Side-chain swaps in a nanobody against an HK97 gp10 family phage protein

The target is an HK97 gp10 family phage protein from Ruminococcus, possibly a single domain of it.

Target sequence: MRKIAFNLSEDSLTKAVEQMKAYKAKIHKKAQLLVERLTDYGLTICRAKVIEMDIPDTGHLLSRVDGYYSPLLNAGFIFCDCDYAVFVEFGTGVKGASQPYAGQAISECGYQYMGGTHYITTQDGRIGWFYPADDGTWKFTQGMPSRPFMYERGLEMRNALDNIIKEVFK

Starting nanobody, numbered sequentially rather than by an antibody scheme: QVQLVESGGGLVQVGGSLRLSCVVSGSITSIGTMGWYRQAPGKRREMVADINYDGIANYAGSVKGRFTISRDNAKKTSYLQMNNVKPEDTGVYYCRLISSGSYWGQGTQVTVSS

This is the structural model for those sequences.
């Protein structure tokens, strides 16, 4: 019985290492593409949710919904760079409390619908506040219901995840 | 290096039509969301329309039913067909790409005249 001790390990290992590098690079590219497609889908859905949820000043809010993919982090970001976006998301005042945000993030950040500030009770029993309107007058509001465009965007992304994975990895 | 070049802007009469084009050069442009934004003098830049890789589009309420966004992935181009234009459509129109980063064109002027 002869024992073959060839540098199968060296030449074959070099080829095996190159094959593993190629496979690893292919998987890495597929993972990047997955994150890019999820970000692309999520941004589209986020904007669709803003449009469909009957939000005041939808044009400004819609324009501040944005996203990008970071190759460095291999991560996609979807965000709304708008000062009042959290109040749209969670709702405010009495109306927000009656139609509240469904997700867990609101309790984690300590948000309170009736917390803090200068509420007025009208003679007919409505609770709210006055704000300066664009026409220079003061108007009364009881707040607004939760219109959770970011939360519902997240749900839609989760629901689509298996299909997007199948498309990217087929 | 990714570059976005808008074309097709100009003067158009109220009720008329205009077609904007945005050509993307570079290696990664066919994957992401392409969009159009506009800015009127003294106003904030606002979204007009966007279209994702799969061709699903969103429109601002002010243009829905009048404008149509489309894309040709082979040509790395997005199009904004502007129909029944109104004076409030006047502004600088910017092409946008979301990909491995966020990219903007330099803008093209659209002026709607009576």
């Amino acid at each position: 019985m002869r024992k073959i001790a060839f540098n199968l390990s060296e030449d074959s290992l070099t080829k095996a290492v190159e094959q593993m590098k190629a496979y690893k690079a292919k998987i890495h590219k597929k993972a990047q593409l997955l994150v890019e497609r999820l970000t692309d889908y999520g941004l589209t859905i986020c904007r669709a949710k803003v449009i469909e949820m009957d939000i005041p000043d939808t044009g400004h809010l819609l324009s501040r919904v944005d996203g990008y993919y970071s190759p460095l982090l291999n991560a996609g970001f979807i965000f709304c760079d708008c000062d009042y976006a959290v109040f749209v998301e969670f709702g405010t005042g009495v109306k927000g409390a009656s139609q509240p945000y469904a997700g867990q993030a609101i309790s984690e950040c300590g948000y309170q619908y009736m917390g803090g500030t200068h509420y007025i009770t009208t003679q007919d029993g409505r609770i709210g506040w006055f704000y300066p309107a664009d026409d220079g007058t003061w108007k009364f509001t009881q707040g607004m219901p939760s219109r959770p465009f970011m939360y519902e965007r997240g749900l839609e992304m989760r629901n689509a995840l298996d299909n997007i994975i199948k498309e990217v990895f087929k | 290096q990714v570059q976005l070049v808008e074309s097709g802007g100009g003067l158009v009469q109220v009720g008329g039509s205009l077609r904007l084009s945005c050509v993307v050069s570079g290696s990664i442009t066919s994957i992401g969301t392409m969009g159009w934004y506009r800015q009127a003098p003294g106003k904030r830049r606002e979204m007009v329309a966007d279209i994702n890789y799969d061709g699903i589009a969103n429109y601002a309420g002010s243009v829905k039913g009048r404008f149509t966004i489309s894309r040709d992935n082979a040509k790395k181009t997005s199009y904004l067909q502007m129909n029944n234009v109104k004076p409030e459509d006047t502004g600088v129109y910017y092409c946008r790409l979301i990909s491995s980063g966020s990219y903007w064109g330099q803008g093209t002027q659209v002026t709607v005249s009576s």

Every structure and every effect on binding below comes from a computed prediction of the interface, not from measurement.

The first mutant, T33P+Y53R+I98V, is predicted to diminish binding sharply. In the starting nanobody, T33 and the backbone of Y53 hydrogen-bond to target D40, while Y53 lies against target R37 and I98 against target G67. The mutant cannot be placed reliably. Proline lacks a backbone NH and arginine brings like charge near R37, so either could contribute.

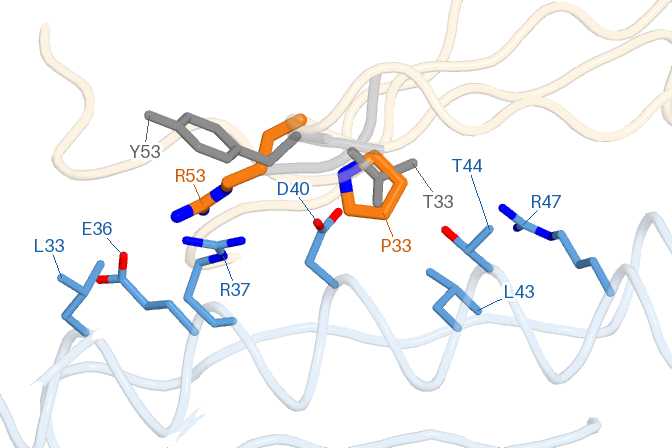
Y53R and T33P near target R37 and D40, with old side chains gray, new ones orange and target residues blue. Here and below, any dashes link polar atoms that lie close in one sampled model; the text counts only contacts that most of the models share.

Y53H+I56H+S100D is also expected to reduce affinity greatly, and its position on the target is uncertain. The swaps put polar groups where the binder had rested on target R37, T44, and Y69 and P71, respectively. Poorer packing is plausible, though no single swap can be blamed.

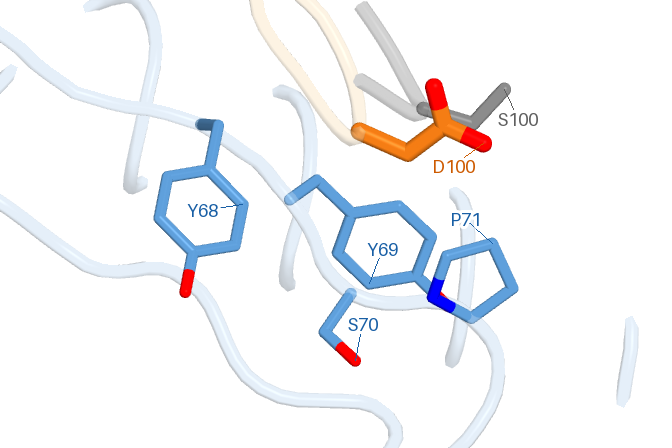
S100D, overlaid on the earlier pose, beside target Y69 and P71.

For N58I+R96Y+S99I, the prediction is a large loss of binding. Binder N58 hydrogen-bonds to the backbone of target T44, R96 forms a salt bridge with target D66, and S99 pairs backbone to backbone with target Y69. No clear binding mode emerges, perhaps because isoleucine cannot supply N58's side-chain hydrogen bond and tyrosine lacks R96's charge.

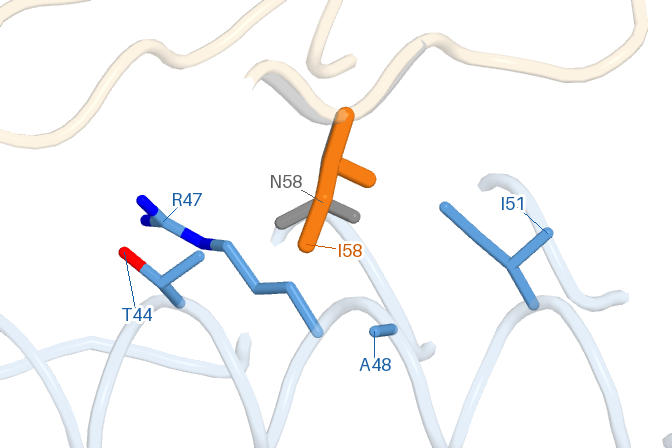
N58I, overlaid on the earlier pose, among target T44, R47, A48 and I51.

G32D alone is predicted to diminish binding severely. This CDR1 glycine only grazes target D40, yet replacing it leaves no dependable model of the complex. Aspartate would add both bulk and negative charge beside an acidic residue, and the loop may also need glycine's backbone freedom.

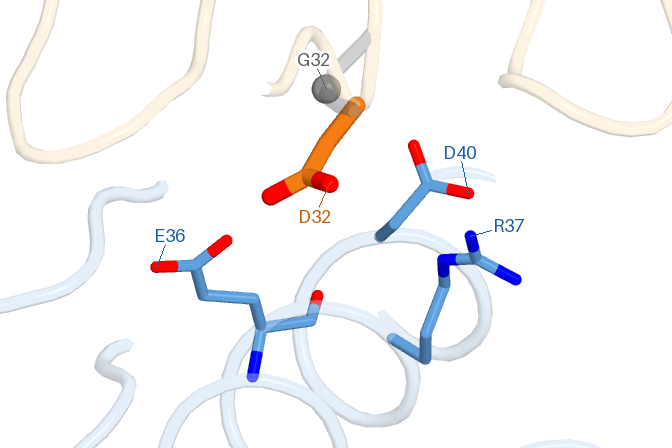
G32D, overlaid on the earlier pose, near target E36, R37 and D40.

S30Y is expected to enhance affinity. The serine has no consistent partner, whereas tyrosine lies across target L33, E36 and R37. Its broad ring probably helps by covering the leucine and the nonpolar stems of the charged residues on this helix. Binder D54 also gains a salt bridge to target R37, and binder I98 settles against target L43. This mutant becomes the parent sequence.

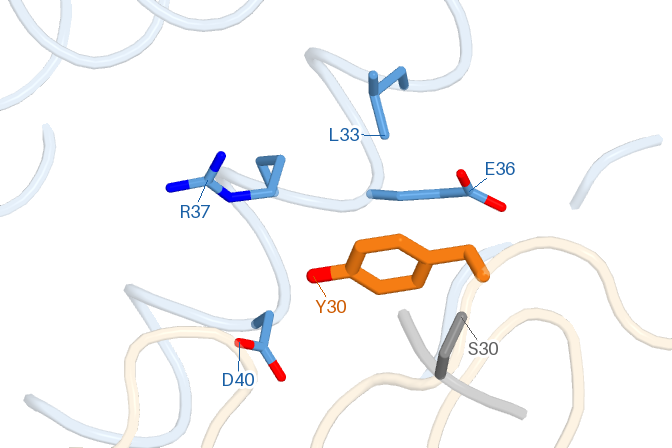
S30Y beside target L33, E36 and R37, with the old binder overlaid on the new pose.

Against this new parent, S99H is predicted to diminish binding. Histidine touches target E36 and Y69, but the serine's backbone hydrogen bond to Y69 disappears, as does the packing of binder M47 on target R47. The added side-chain contact seems a poor exchange for backbone pairing with the target strand.

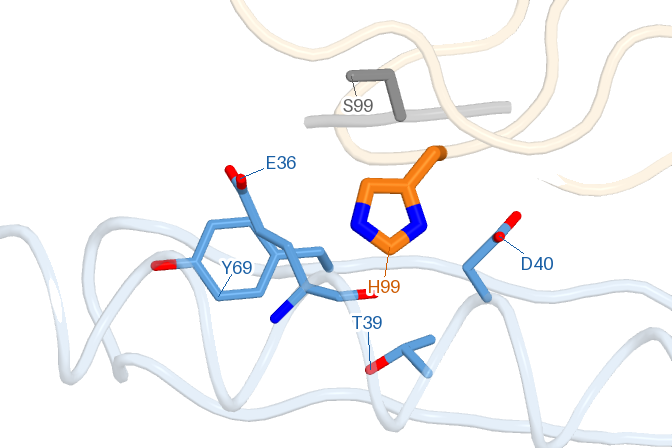
S99H near target E36 and Y69.

A steep fall in affinity is expected from Y30D. The ring that covered target L33, E36 and R37 gives way to a short carboxylate, and the binder finds no convincing placement. Lost packing and repulsion from target E36 and D40 are likely reasons, despite the positive R37 nearby.

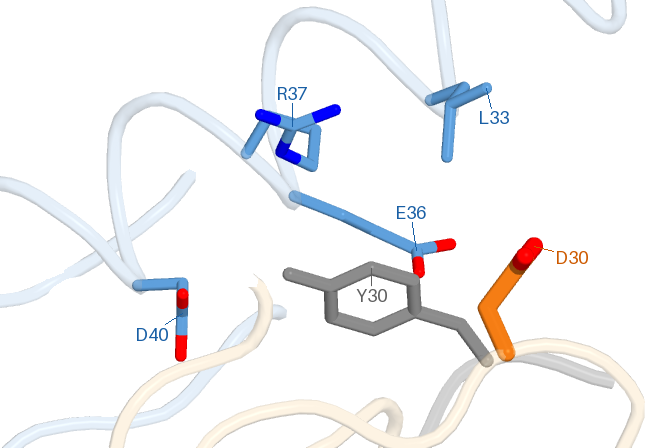
Y30D among target L33, E36, R37 and D40.

N52Y+Y53F+I98T is predicted to diminish binding greatly, leaving the complex poorly defined. In the parent sequence, N52 hydrogen-bonds to target T44, Y53 contacts target R37 and D40, and I98 touches target L43. Phenylalanine keeps the ring at 53, so crowding at 52 may matter more, but the swaps are not separated.

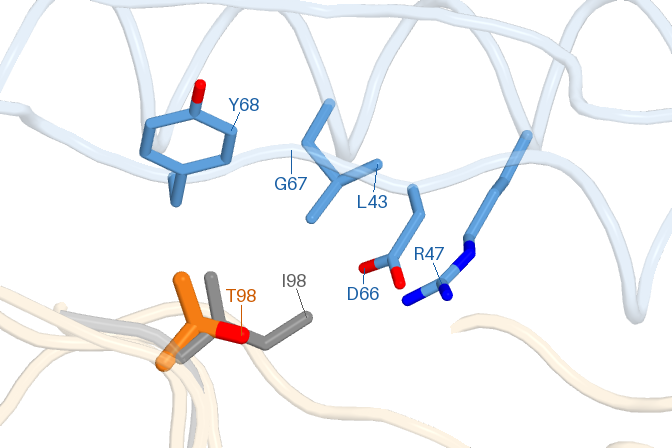
I98T, overlaid on the earlier pose, near target L43, D66 and G67.

N58S+I98N+S99D likewise brings a large predicted loss of binding and no reliable docking. Serine may be too short to reproduce N58's contacts with target T44, R47, A48 and I51. In CDR3, asparagine puts an amide beside nonpolar target L43, and aspartate adds charge where S99 paired with target Y69, near an already acidic patch.

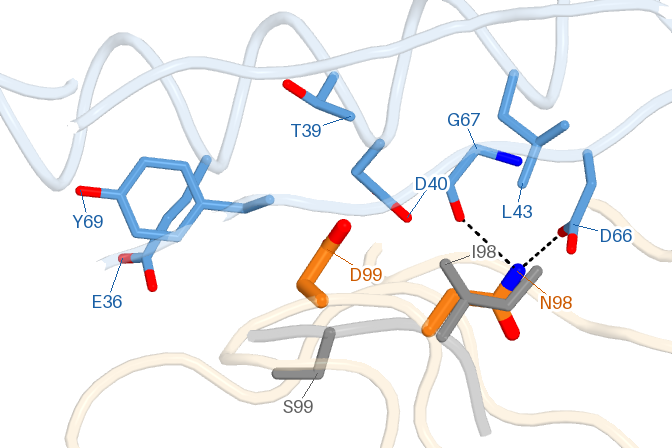
I98N and S99D near target E36, D40, L43 and Y69.

T33R is expected to reduce affinity drastically. Binder T33 hydrogen-bonds to target D40 through both backbone and side chain, and nestles against target L43. Arginine might seem a good partner for aspartate, but the modelled complex becomes uncertain. The site probably needs a compact hydrogen-bonding group more than an opposite charge.

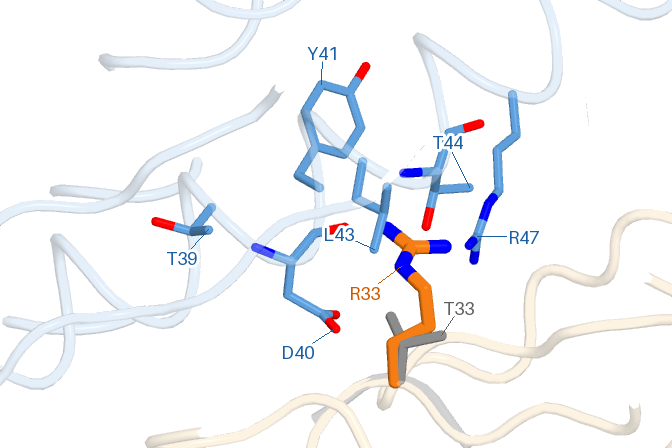
T33R, overlaid on the earlier pose, near target D40, L43 and R47.

With Y30S+N58L+S99Y, predicted binding drops sharply. Binder S30 hydrogen-bonds to target E36 but gives up the ring's packing. L58 loses the hydrogen bond to target T44 and the contact with I51, while Y99 touches target E36, T39 and Y69 without the backbone pairing. Framework M47 also loses its hold on target R47 and S63, so the cost may be spread across the interface.

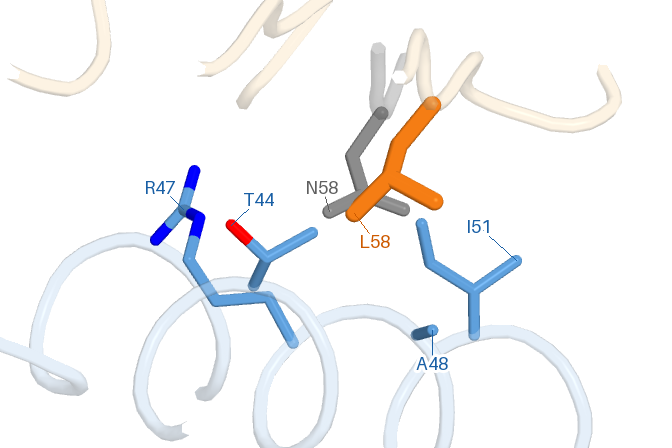
N58L among target T44, R47, A48 and I51.

D50N is predicted to diminish binding heavily. Binder D50, in CDR2, forms a salt bridge with target R47. Asparagine has nearly the same shape but no charge, and with it the nanobody has no well-defined placement. This is good evidence that the charge itself matters.

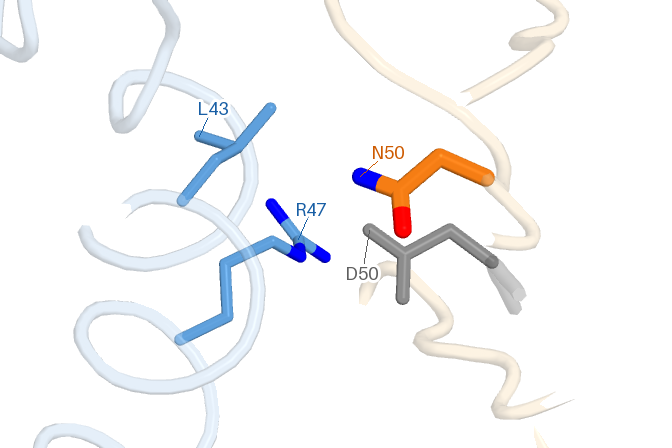
D50N near target L43 and R47.

G32H is expected to reduce affinity greatly, with no trustworthy arrangement of the chains. Histidine, like aspartate before it, replaces the glycine that skims target D40. Because these very different side chains fare alike, limited room or loop geometry is a better explanation than charge alone.

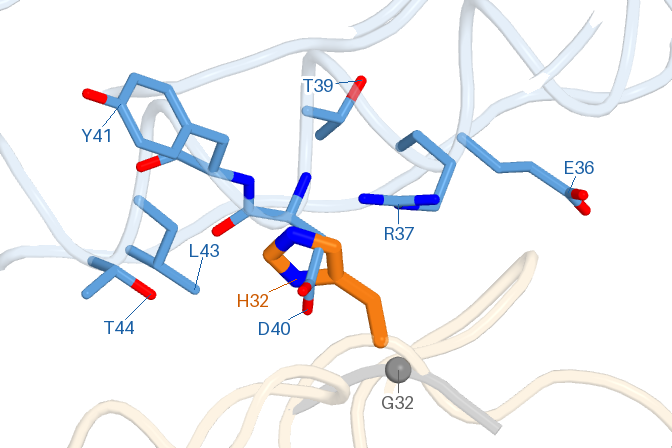
G32H, overlaid on the earlier pose, near target E36, R37 and D40.

Y59F+I98A+S99G is predicted to boost binding. Binder G99 keeps the backbone hydrogen bond to target Y69 and adds one to target G67, while A98 trades packing on target L43 for light contact. Smaller residues may let CDR3 lie closer to the strand, and binder S100 and S102 now rest on target E36 and Y68. F59, like the tyrosine before it, only brushes the target. Binder D50 and Y53 lose packing on target R47 and R37, but binder D54 no longer sits close to the like-charged target E167. No swap can take sole credit, and all three enter the parent sequence.

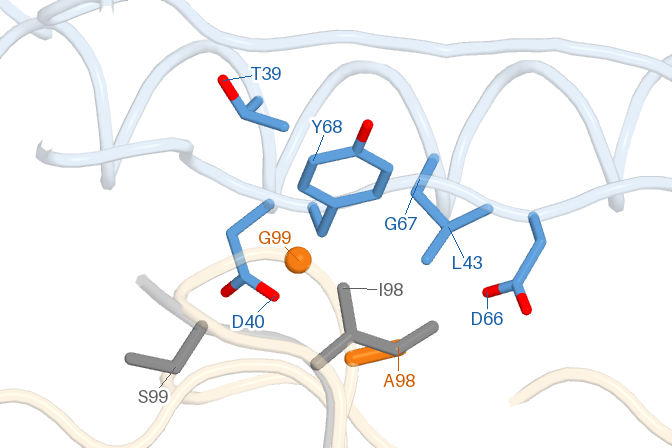
S99G and I98A near target L43, D66, G67 and Y68, with the old binder overlaid on the new pose.

From this parent, G32L+N52S+G99R is expected to reduce affinity severely, and the binding mode is left unresolved. Large side chains replace the glycines beside target D40 and along target G67 and Y69, while serine shortens the group that bonded to target T44. Crowding is a plausible cause, in keeping with G32H and S99H.

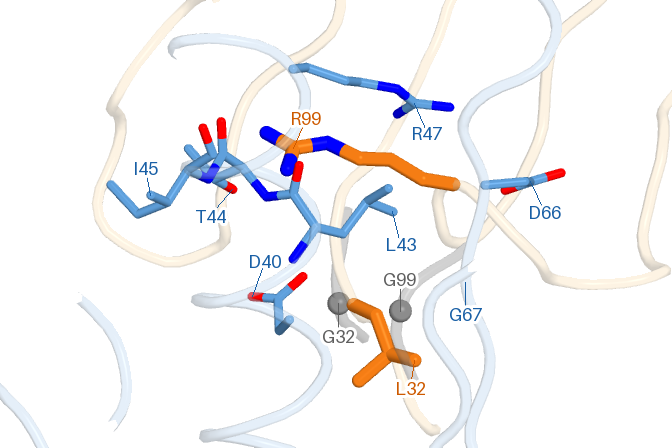
G99R and G32L, overlaid on the earlier pose, near target D40, L43, D66 and G67.

A large predicted loss of binding follows Y30H+T33A+N58Y. Binder H30 still covers target L33, E36 and R37, but lacks the hydrogen bond to target D40 that Y30 makes in the current parent. A33 keeps only its backbone bond to D40, and Y58 loses the bond to target T44 and the packing on R47. Binder R96 gains a bond to the backbone of target G67, while G99 loses its own. Similar packing apparently cannot make up for the missing hydrogen bonds.

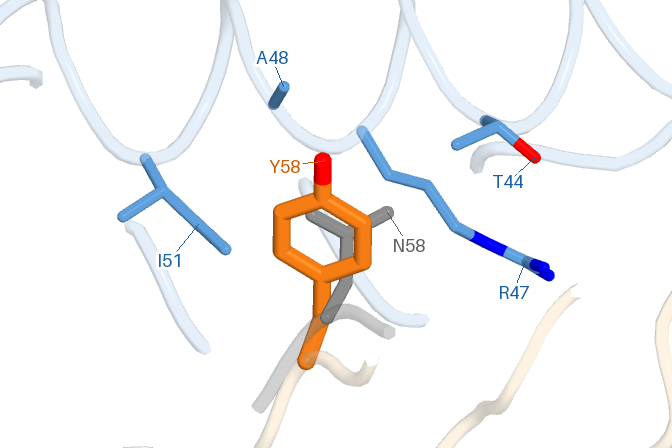
N58Y among target T44, R47, A48 and I51.

N52M+D54P+G101Y is predicted to diminish binding steeply and yields no credible complex. Methionine gives up the amide that bonds to target T44, proline removes the salt bridge to target R37, and tyrosine adds bulk where glycine skirts target G67, Y68 and Y69. Any of these could be responsible.

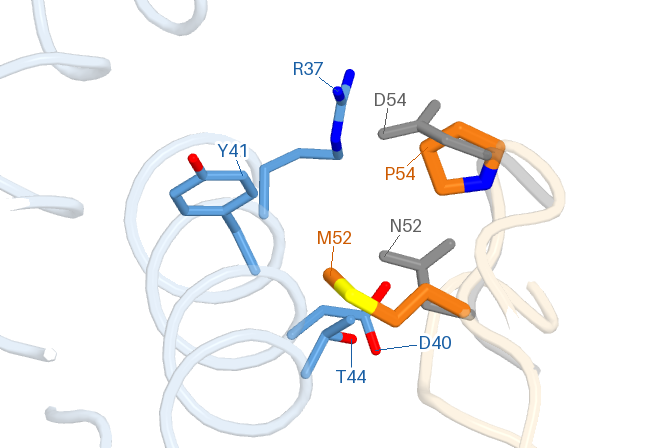
N52M and D54P, overlaid on the earlier pose, near target R37 and T44.

F59V+G99Q+G101T is expected to reduce affinity. Binder Q99 keeps the backbone bond to target Y69 but not to G67, T101 makes no lasting contact, and V59 remains peripheral. Binder S100 shifts from target E36 to P71, and S102 leaves target Y68. Like charges also approach, binder D54 to target E167 and binder R96 to target R47. Together these changes suggest that CDR3 sits less well without its glycines.

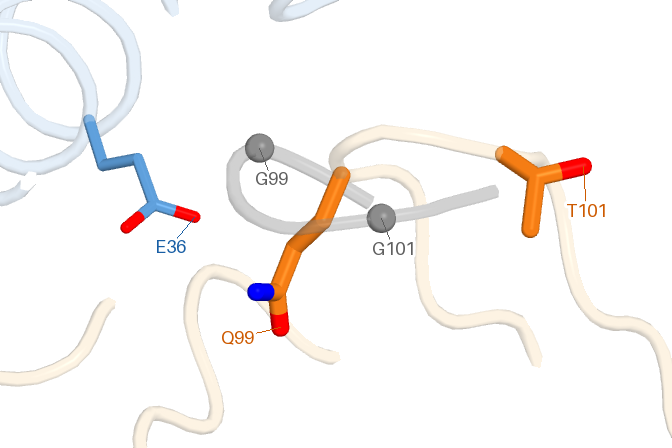
G99Q and G101T near target E36, with the old binder overlaid on the new pose.

The best design overall is S30Y+Y59F+I98A+S99G. It is predicted to bind better than the starting nanobody, with moderate confidence in the modelled interface.

Final sequence: QVQLVESGGGLVQVGGSLRLSCVVSGSITYIGTMGWYRQAPGKRREMVADINYDGIANFAGSVKGRFTISRDNAKKTSYLQMNNVKPEDTGVYYCRLAGSGSYWGQGTQVTVSS

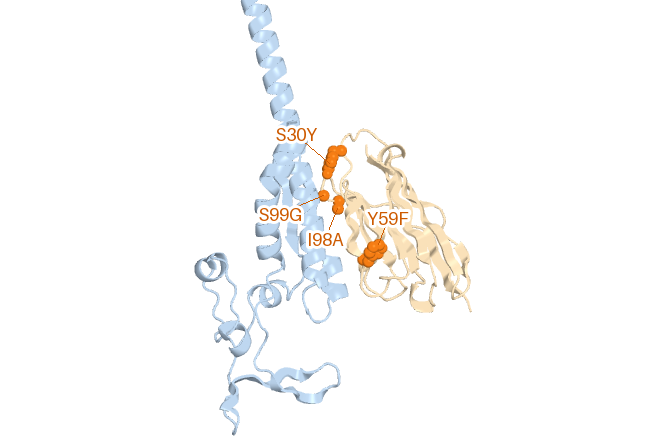
The final complex, with the target pale blue, the binder pale orange and the changed side chains as orange spheres.

The predictions favor a binder that engages both the target's helix and its neighboring strand. On the helix, that means tyrosine at binder position 30 to cover target L33, E36 and R37, glycine at 32, a compact threonine at 33 for target D40, and a negative charge at 50 for target R47. Single swaps support these choices. Evidence from combined swaps also favors keeping binder N52 and N58 for target T44, D54 for target R37, and R96 for target D66. Framework Y37, R44 and M47 contact target R47, H60, L62 and S63, but are never varied.

Along the target strand from G67 to Y69, the predictions favor small CDR3 residues that permit backbone pairing, here A98, G99 and G101. They disfavor bulk at binder positions 32, 33 and 99, acidic side chains at 30 and 32, neutralizing D50, and trading a well-placed hydrogen bond for extra side-chain contact.